# Nanobody contacts on a Rhodobacterales nickel transporter

This site on a nickel transporter from Rhodobacterales posed a problem of mixed chemistry. Its helices carried nonpolar side chains close to acidic ones, so a binder had to cover oily surface without stranding charges away from water. All structures and binding changes described here were computed, not measured.

Target sequence: MINWAQLKQLEEDLGPGDTADVISLFLTEVEEAIQELYAIPPDDGPKIAATLHFLKGCASNLGFEAFADNCARGEKQAENGQVADVSVAVVDQIYRGSKLLLLKEFTANLSAEC

Starting nanobody: EVQLVESGGGLVQPGRSLTLSCAASGFRLIGIASGWYRQAPGKQRELVAAIYEVMQPVIDSVRGRFTISRDNAKNSIYLQMNSLRPEDTALYYCARWSFLDELFGALAYWGQGTQVTVSS

Residues are numbered sequentially along each chain, not by an antibody scheme. Each candidate was made from, and compared with, the parent sequence, meaning the best design up to that point.

## CDR2 and CDR3

Binder tyrosine 52, in CDR2, was changed to valine. Its contacts were unknown because the starting design could not be placed reliably on the target. The variant was expected to bind less tightly than the parent sequence. Its placement was also uncertain, leaving the loss unexplained.

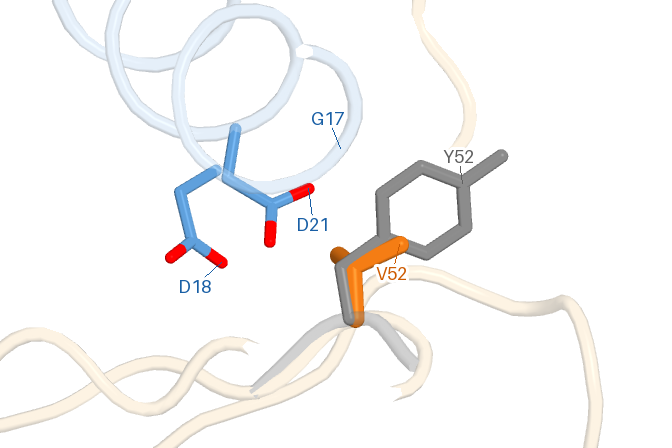
Tyrosine 52 to valine, with the old side chain overlaid in gray, the new one in orange, and target Gly17, Asp18 and Asp21 in blue. Each close-up shows one of several predicted models, with close polar atoms joined by dashes; the discussion ignores those that don't recur across predictions.

The next candidate combined tyrosine 52 to serine with tryptophan 97 to valine in CDR3, again without known prior contacts. Predicted binding was weaker. No dependable structure emerged, and neither edit could be blamed alone.

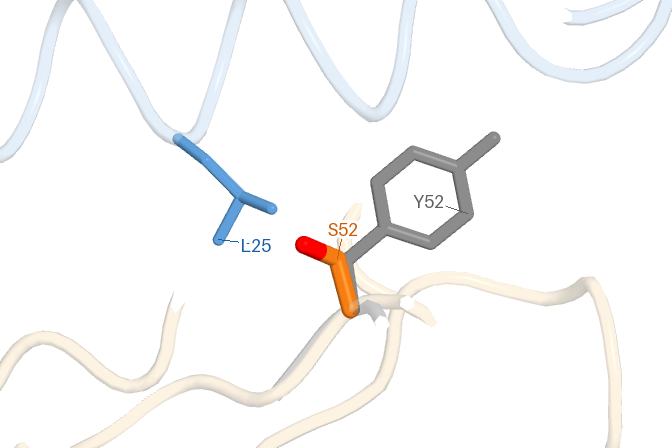
Tyrosine 52 to serine, with target Leu25.

Phenylalanine 104 to histidine altered another CDR3 residue whose partners were unknown. The modelled interaction benefited, and this became the parent sequence. The binder could now be placed, but His104 had no consistent target partner, so direct contacts did not explain the gain.

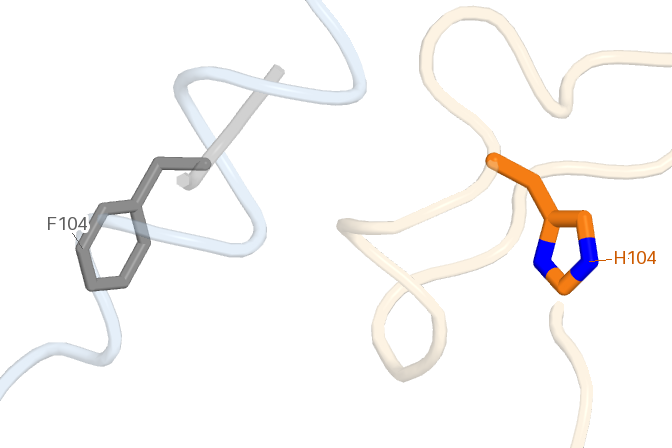
Phenylalanine 104 to histidine, with no target residue near enough to draw.

Leucine 107 to arginine replaced a CDR3 residue that grazed target Gln9 and Asp13. The computed verdict was a roughly equivalent binder, and leucine stayed. Arg107 rested against Asp13, where any charge attraction may have been offset by the cost of shedding water.

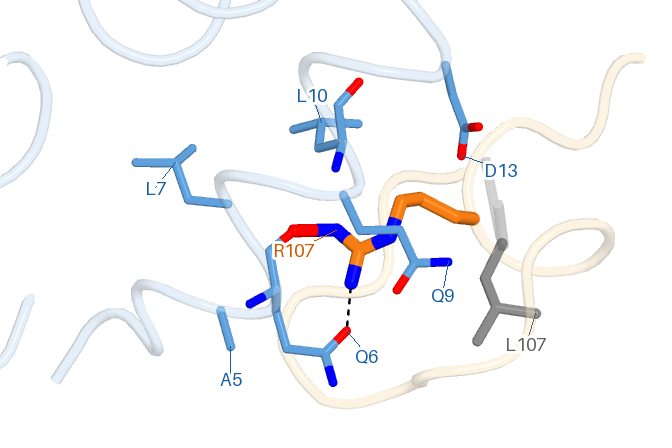
Leucine 107 to arginine, with target Gln9, Leu10 and Asp13.

## CDR1 and CDR3

Alanine 33 to isoleucine in CDR1 came with leucine 103 to serine in CDR3. Neither old residue touched the target consistently. Per the model, the pair greatly enhanced recognition, and both edits were carried forward.

Binder Ile33 nestled against target Ile2, Leu7 and Phe26, while Ser103 found no lasting partner. Binder Tyr52 gained packing against target Met1 and hydrogen bonds to the backbone of Met1 and Ile2, although binder Phe99 left target Leu10. Filling a nonpolar hollow plausibly helped, but the two edits were not tested separately.

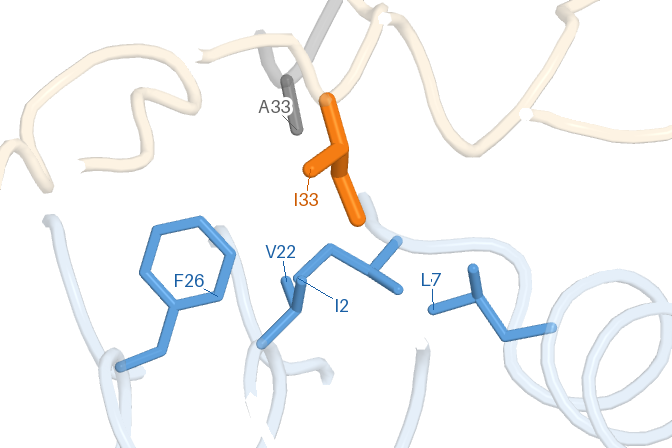
Alanine 33 to isoleucine, with target Ile2, Leu7, Val22 and Phe26.

## Along CDR2

Valine 54 to leucine lengthened a residue that lay against target Gly57 and Cys58 and hydrogen-bonded through its backbone to Asn61. This variant was predicted to bind far less tightly than the parent sequence. It had no reliable placement, perhaps because the close approach to a glycine left no room for a longer branch.

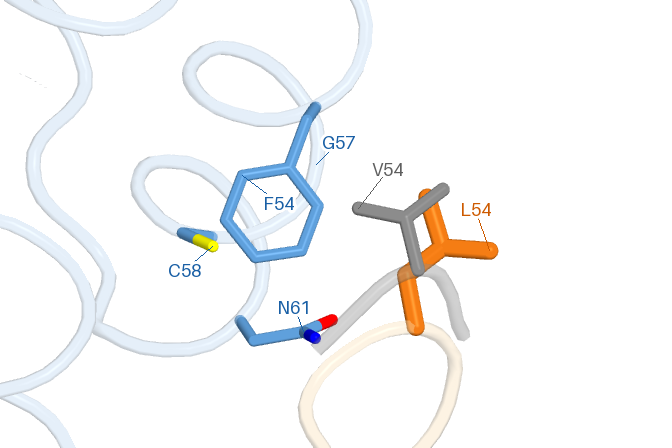
Valine 54 to leucine, with target Gly57, Cys58 and Asn61.

Tyrosine 52 to tryptophan enlarged a ring that touched target Met1, Ile2, Phe26 and Asn61 and hydrogen-bonded to the backbone of the first two. The candidate was expected to bind much more weakly.

The binder shifted, setting Trp52 against target Leu7, Phe26, Asn61 and Leu62, with its backbone bonded to Asn61. Binder Trp97 gained target Leu10 and Leu14, but binder Ile33 lost target Ile2 and binder Val54 lost its hydrogen bond. The new packing apparently could not replace the anchoring that tyrosine had provided.

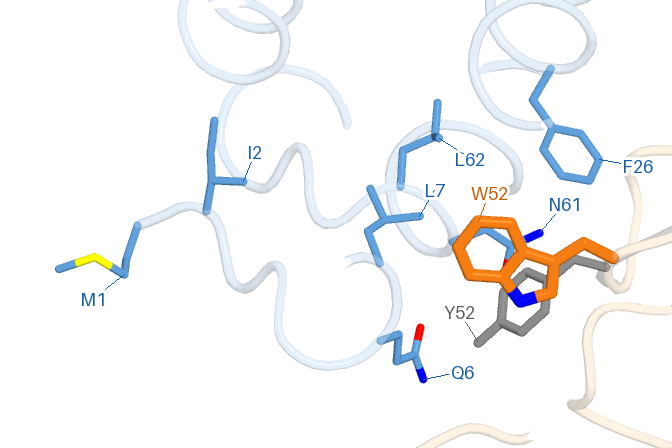
Tyrosine 52 to tryptophan, with target Met1, Ile2, Phe26 and Asn61.

Isoleucine 59 to phenylalanine changed a residue that only brushed target Leu25. Computed binding was far weaker. The ring pressed on target Asp21 and Leu25, while binder Leu107 lost target Leu14. Covering an acidic group with a nonpolar ring may have cost more than the packing returned.

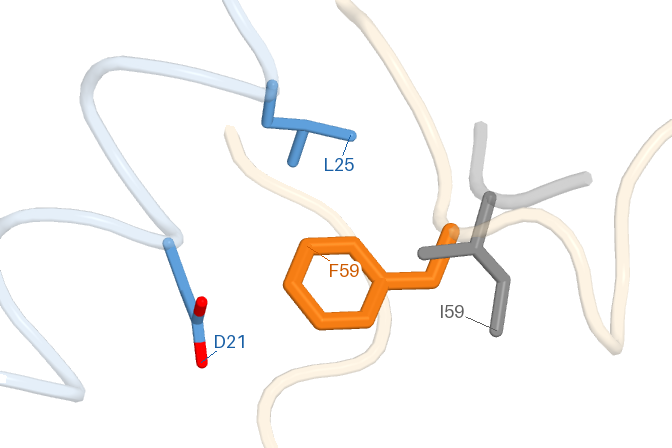
Isoleucine 59 to phenylalanine, with target Asp21 and Leu25.

## Facing the target's amino-terminal region

Isoleucine 33 to valine trimmed a carbon from the side chain touching target Ile2, Leu7 and Phe26. The predicted interaction suffered badly. In a shifted complex, Val33 reached only Phe26, and binder Tyr52 lost its hydrogen bonds to the target backbone. Isoleucine's extra reach seemed to support that neighbouring anchor.

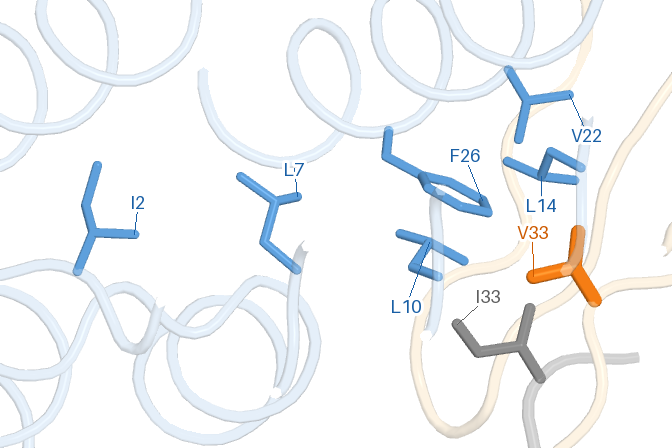
Isoleucine 33 to valine, with target Ile2, Leu7 and Phe26.

Alanine 106 to valine added bulk where CDR3 skimmed target Leu10 and Leu14. The modelled verdict was a severely impaired binder. Val106 only grazed target Asp13, and the binder moved, separating Ile33 from target Ile2 and Tyr52 from target Met1. The branched side chain may have disturbed how the loop sat.

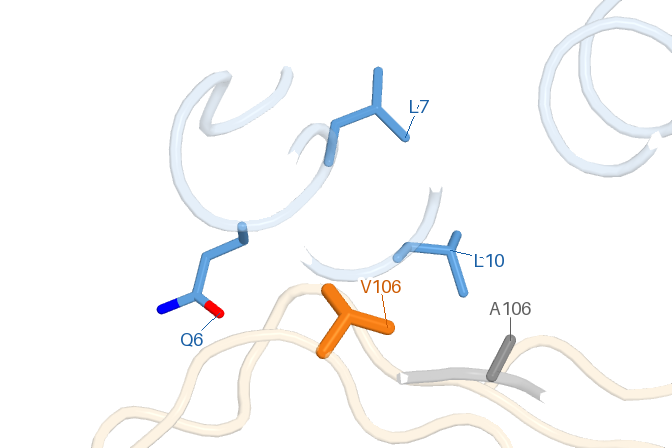
Alanine 106 to valine, with target Gln6, Leu7 and Leu10.

## Around target Phe26 and across CDR3

Proline 57 to asparagine was paired with glutamate 102 to asparagine. The CDR2 proline had rested on target Leu25, Phe26 and Glu29, while the CDR3 glutamate had no regular partner. According to the model, recognition was greatly impaired, and no trustworthy complex remained. Losing proline's rigidity and nonpolar surface was a plausible cause, though the other edit could have contributed.

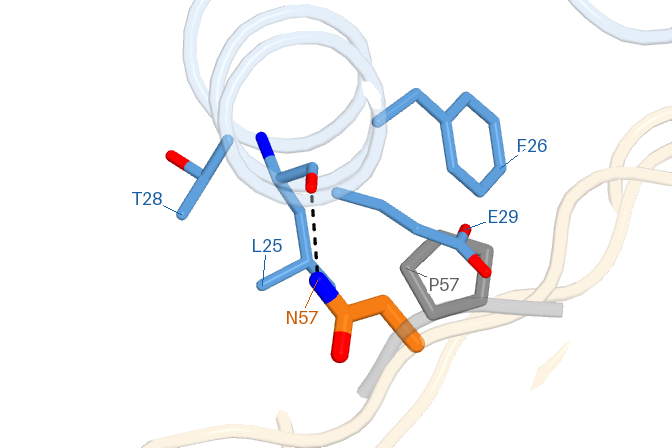
Proline 57 to asparagine, with target Leu25, Phe26 and Glu29.

Methionine 55 to arginine replaced a CDR2 side chain lying among target Phe26, Cys58, Asn61 and Leu62. The variant was computed to bind far less tightly and could not be positioned with confidence. These largely nonpolar surroundings probably offered little to satisfy a charge.

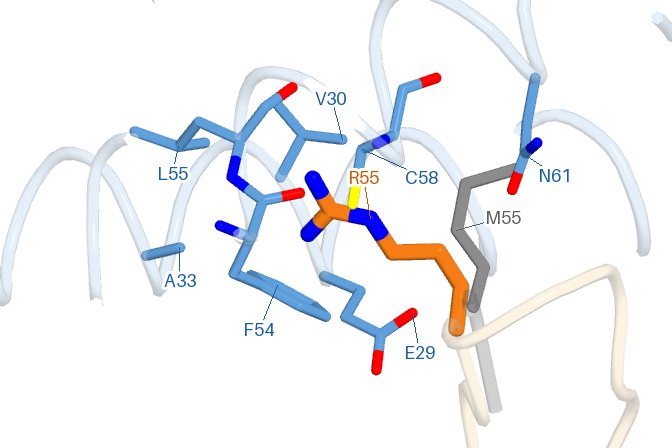
Methionine 55 to arginine, overlaid on the earlier complex, with target Glu29, Cys58 and Asn61.

Methionine 55 to isoleucine put a branched nonpolar residue among those same target neighbours. This candidate was expected to hold the target much less tightly. Its placement was uncertain, but the result suggested that the position needed methionine's shape as well as its nonpolar character.

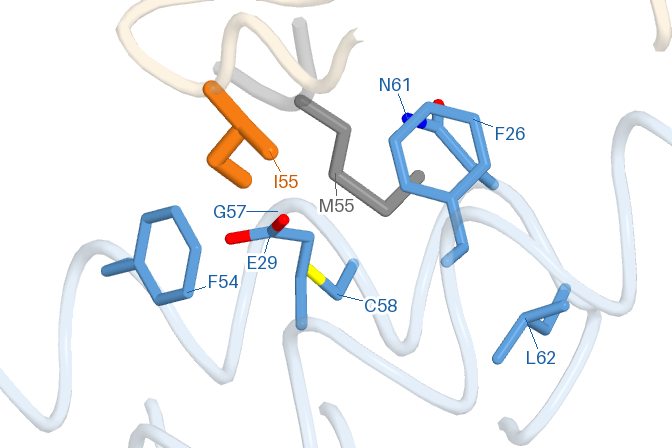
Methionine 55 to isoleucine, with target Phe26, Cys58, Asn61 and Leu62.

Alanine 106 to glutamate introduced a charge at the light contact with target Leu10 and Leu14. Predicted binding was far weaker. Glu106 found no stable partner, and binder Ile33 and Tyr52 lost target Ile2 and Met1, respectively. Since valine had done likewise, size was a likelier shared cause than charge.

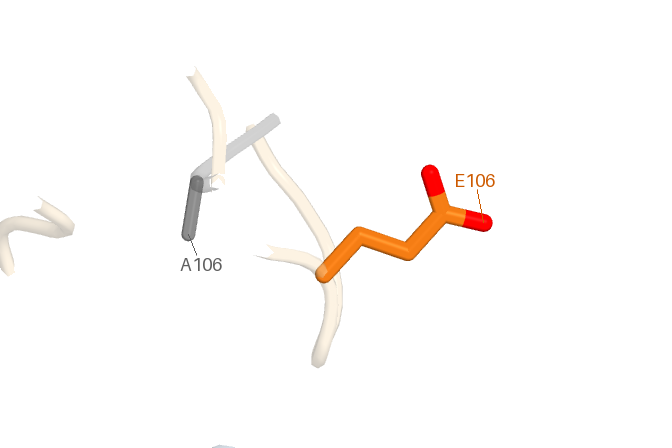
Alanine 106 to glutamate, with no target residue within drawing range.

Methionine 55 to tyrosine brought an aromatic ring to the contact with target Phe26, Cys58, Asn61 and Leu62. The modelled interaction suffered heavily, with no dependable arrangement of the two proteins. Together, the replacements at this position pointed to a need for a slender, flexible, uncharged chain.

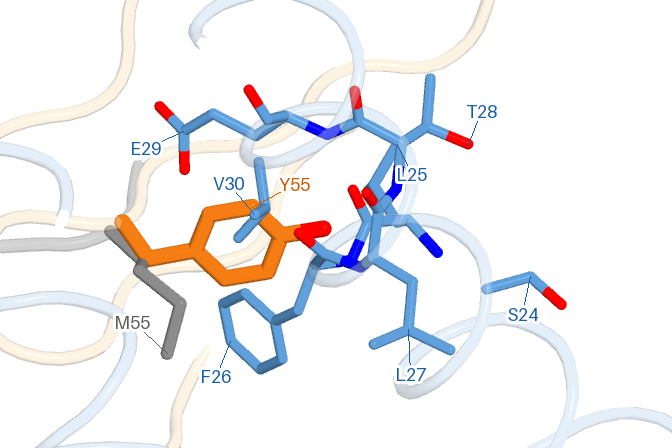
Methionine 55 to tyrosine, overlaid on the earlier complex, with target Leu25, Phe26 and Glu29.

Isoleucine 33 to tryptophan enlarged the residue facing target Ile2, Leu7 and Phe26. The predicted verdict was a far poorer binder, whose position was unresolved. A hollow that valine underfilled was probably too small for tryptophan.

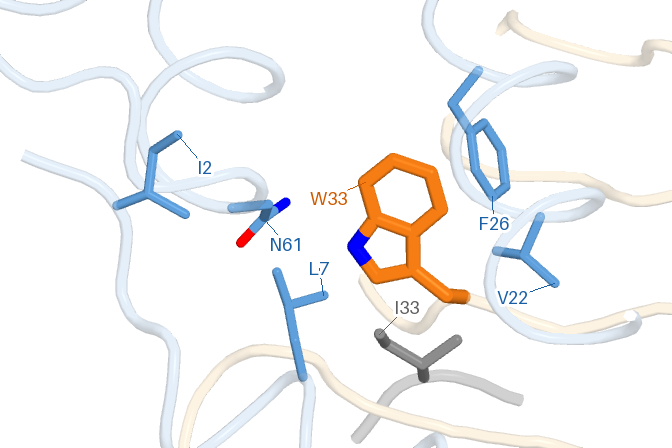
Isoleucine 33 to tryptophan, with target Ile2, Leu7, Val22 and Phe26.

Phenylalanine 99 to tyrosine added a hydroxyl to a CDR3 residue whose backbone hydrogen-bonded to target Gln6. Per the model, the edit enhanced recognition, and it was kept. Tyr99 lay along target Gln6, Gln9 and Leu10 and hydrogen-bonded to Asp13. That bond likely held the ring against the helix.

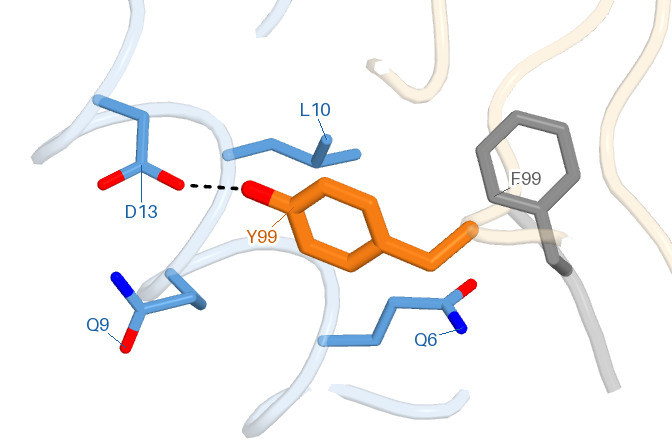
Phenylalanine 99 to tyrosine, with target Gln6, Gln9, Leu10 and Asp13.

## The whole interface

The best design combined alanine 33 to isoleucine, phenylalanine 99 to tyrosine, leucine 103 to serine and phenylalanine 104 to histidine. Its complex was confidently modelled, and its predicted binding ranked far above that of the start.

Final sequence: EVQLVESGGGLVQPGRSLTLSCAASGFRLIGIISGWYRQAPGKQRELVAAIYEVMQPVIDSVRGRFTISRDNAKNSIYLQMNSLRPEDTALYYCARWSYLDESHGALAYWGQGTQVTVSS

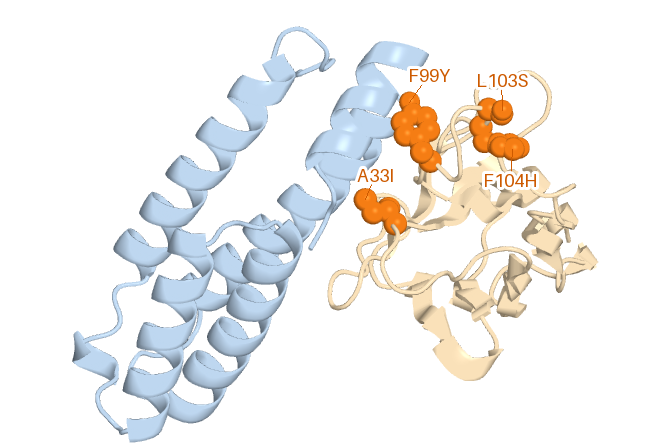
The final complex, with the target in pale blue, the binder in pale orange and side chains that differ from the start as orange spheres.

The predictions favored a closely fitted nonpolar core around target Phe26, supplied by binder Ile33, Ala50, Tyr52, Met55 and Pro57. They preferred a medium branched side chain at 33, with isoleucine's full reach, a flexible methionine at 55 and a compact valine beside it at 54. Tyrosines at 52 and 99 joined packing with hydrogen bonds, to the target's amino-terminal backbone and its Asp13, respectively.

Binder Leu47 and Trp97 extended the packing over target Val22, while framework Arg45 and Arg63 formed salt bridges with target Asp18 and Glu32, though no candidate isolated these contributions. Binder Ser103 and His104 belonged to the favored sequence without a clear contact role.

The predictions argued against shrinking or greatly enlarging binder residue 33, replacing Tyr52, placing charge, branching or a ring at 55, and adding bulk at 54, 59 or 106. Overall, they favored exact fit in the core and complementary polar groups at its edge.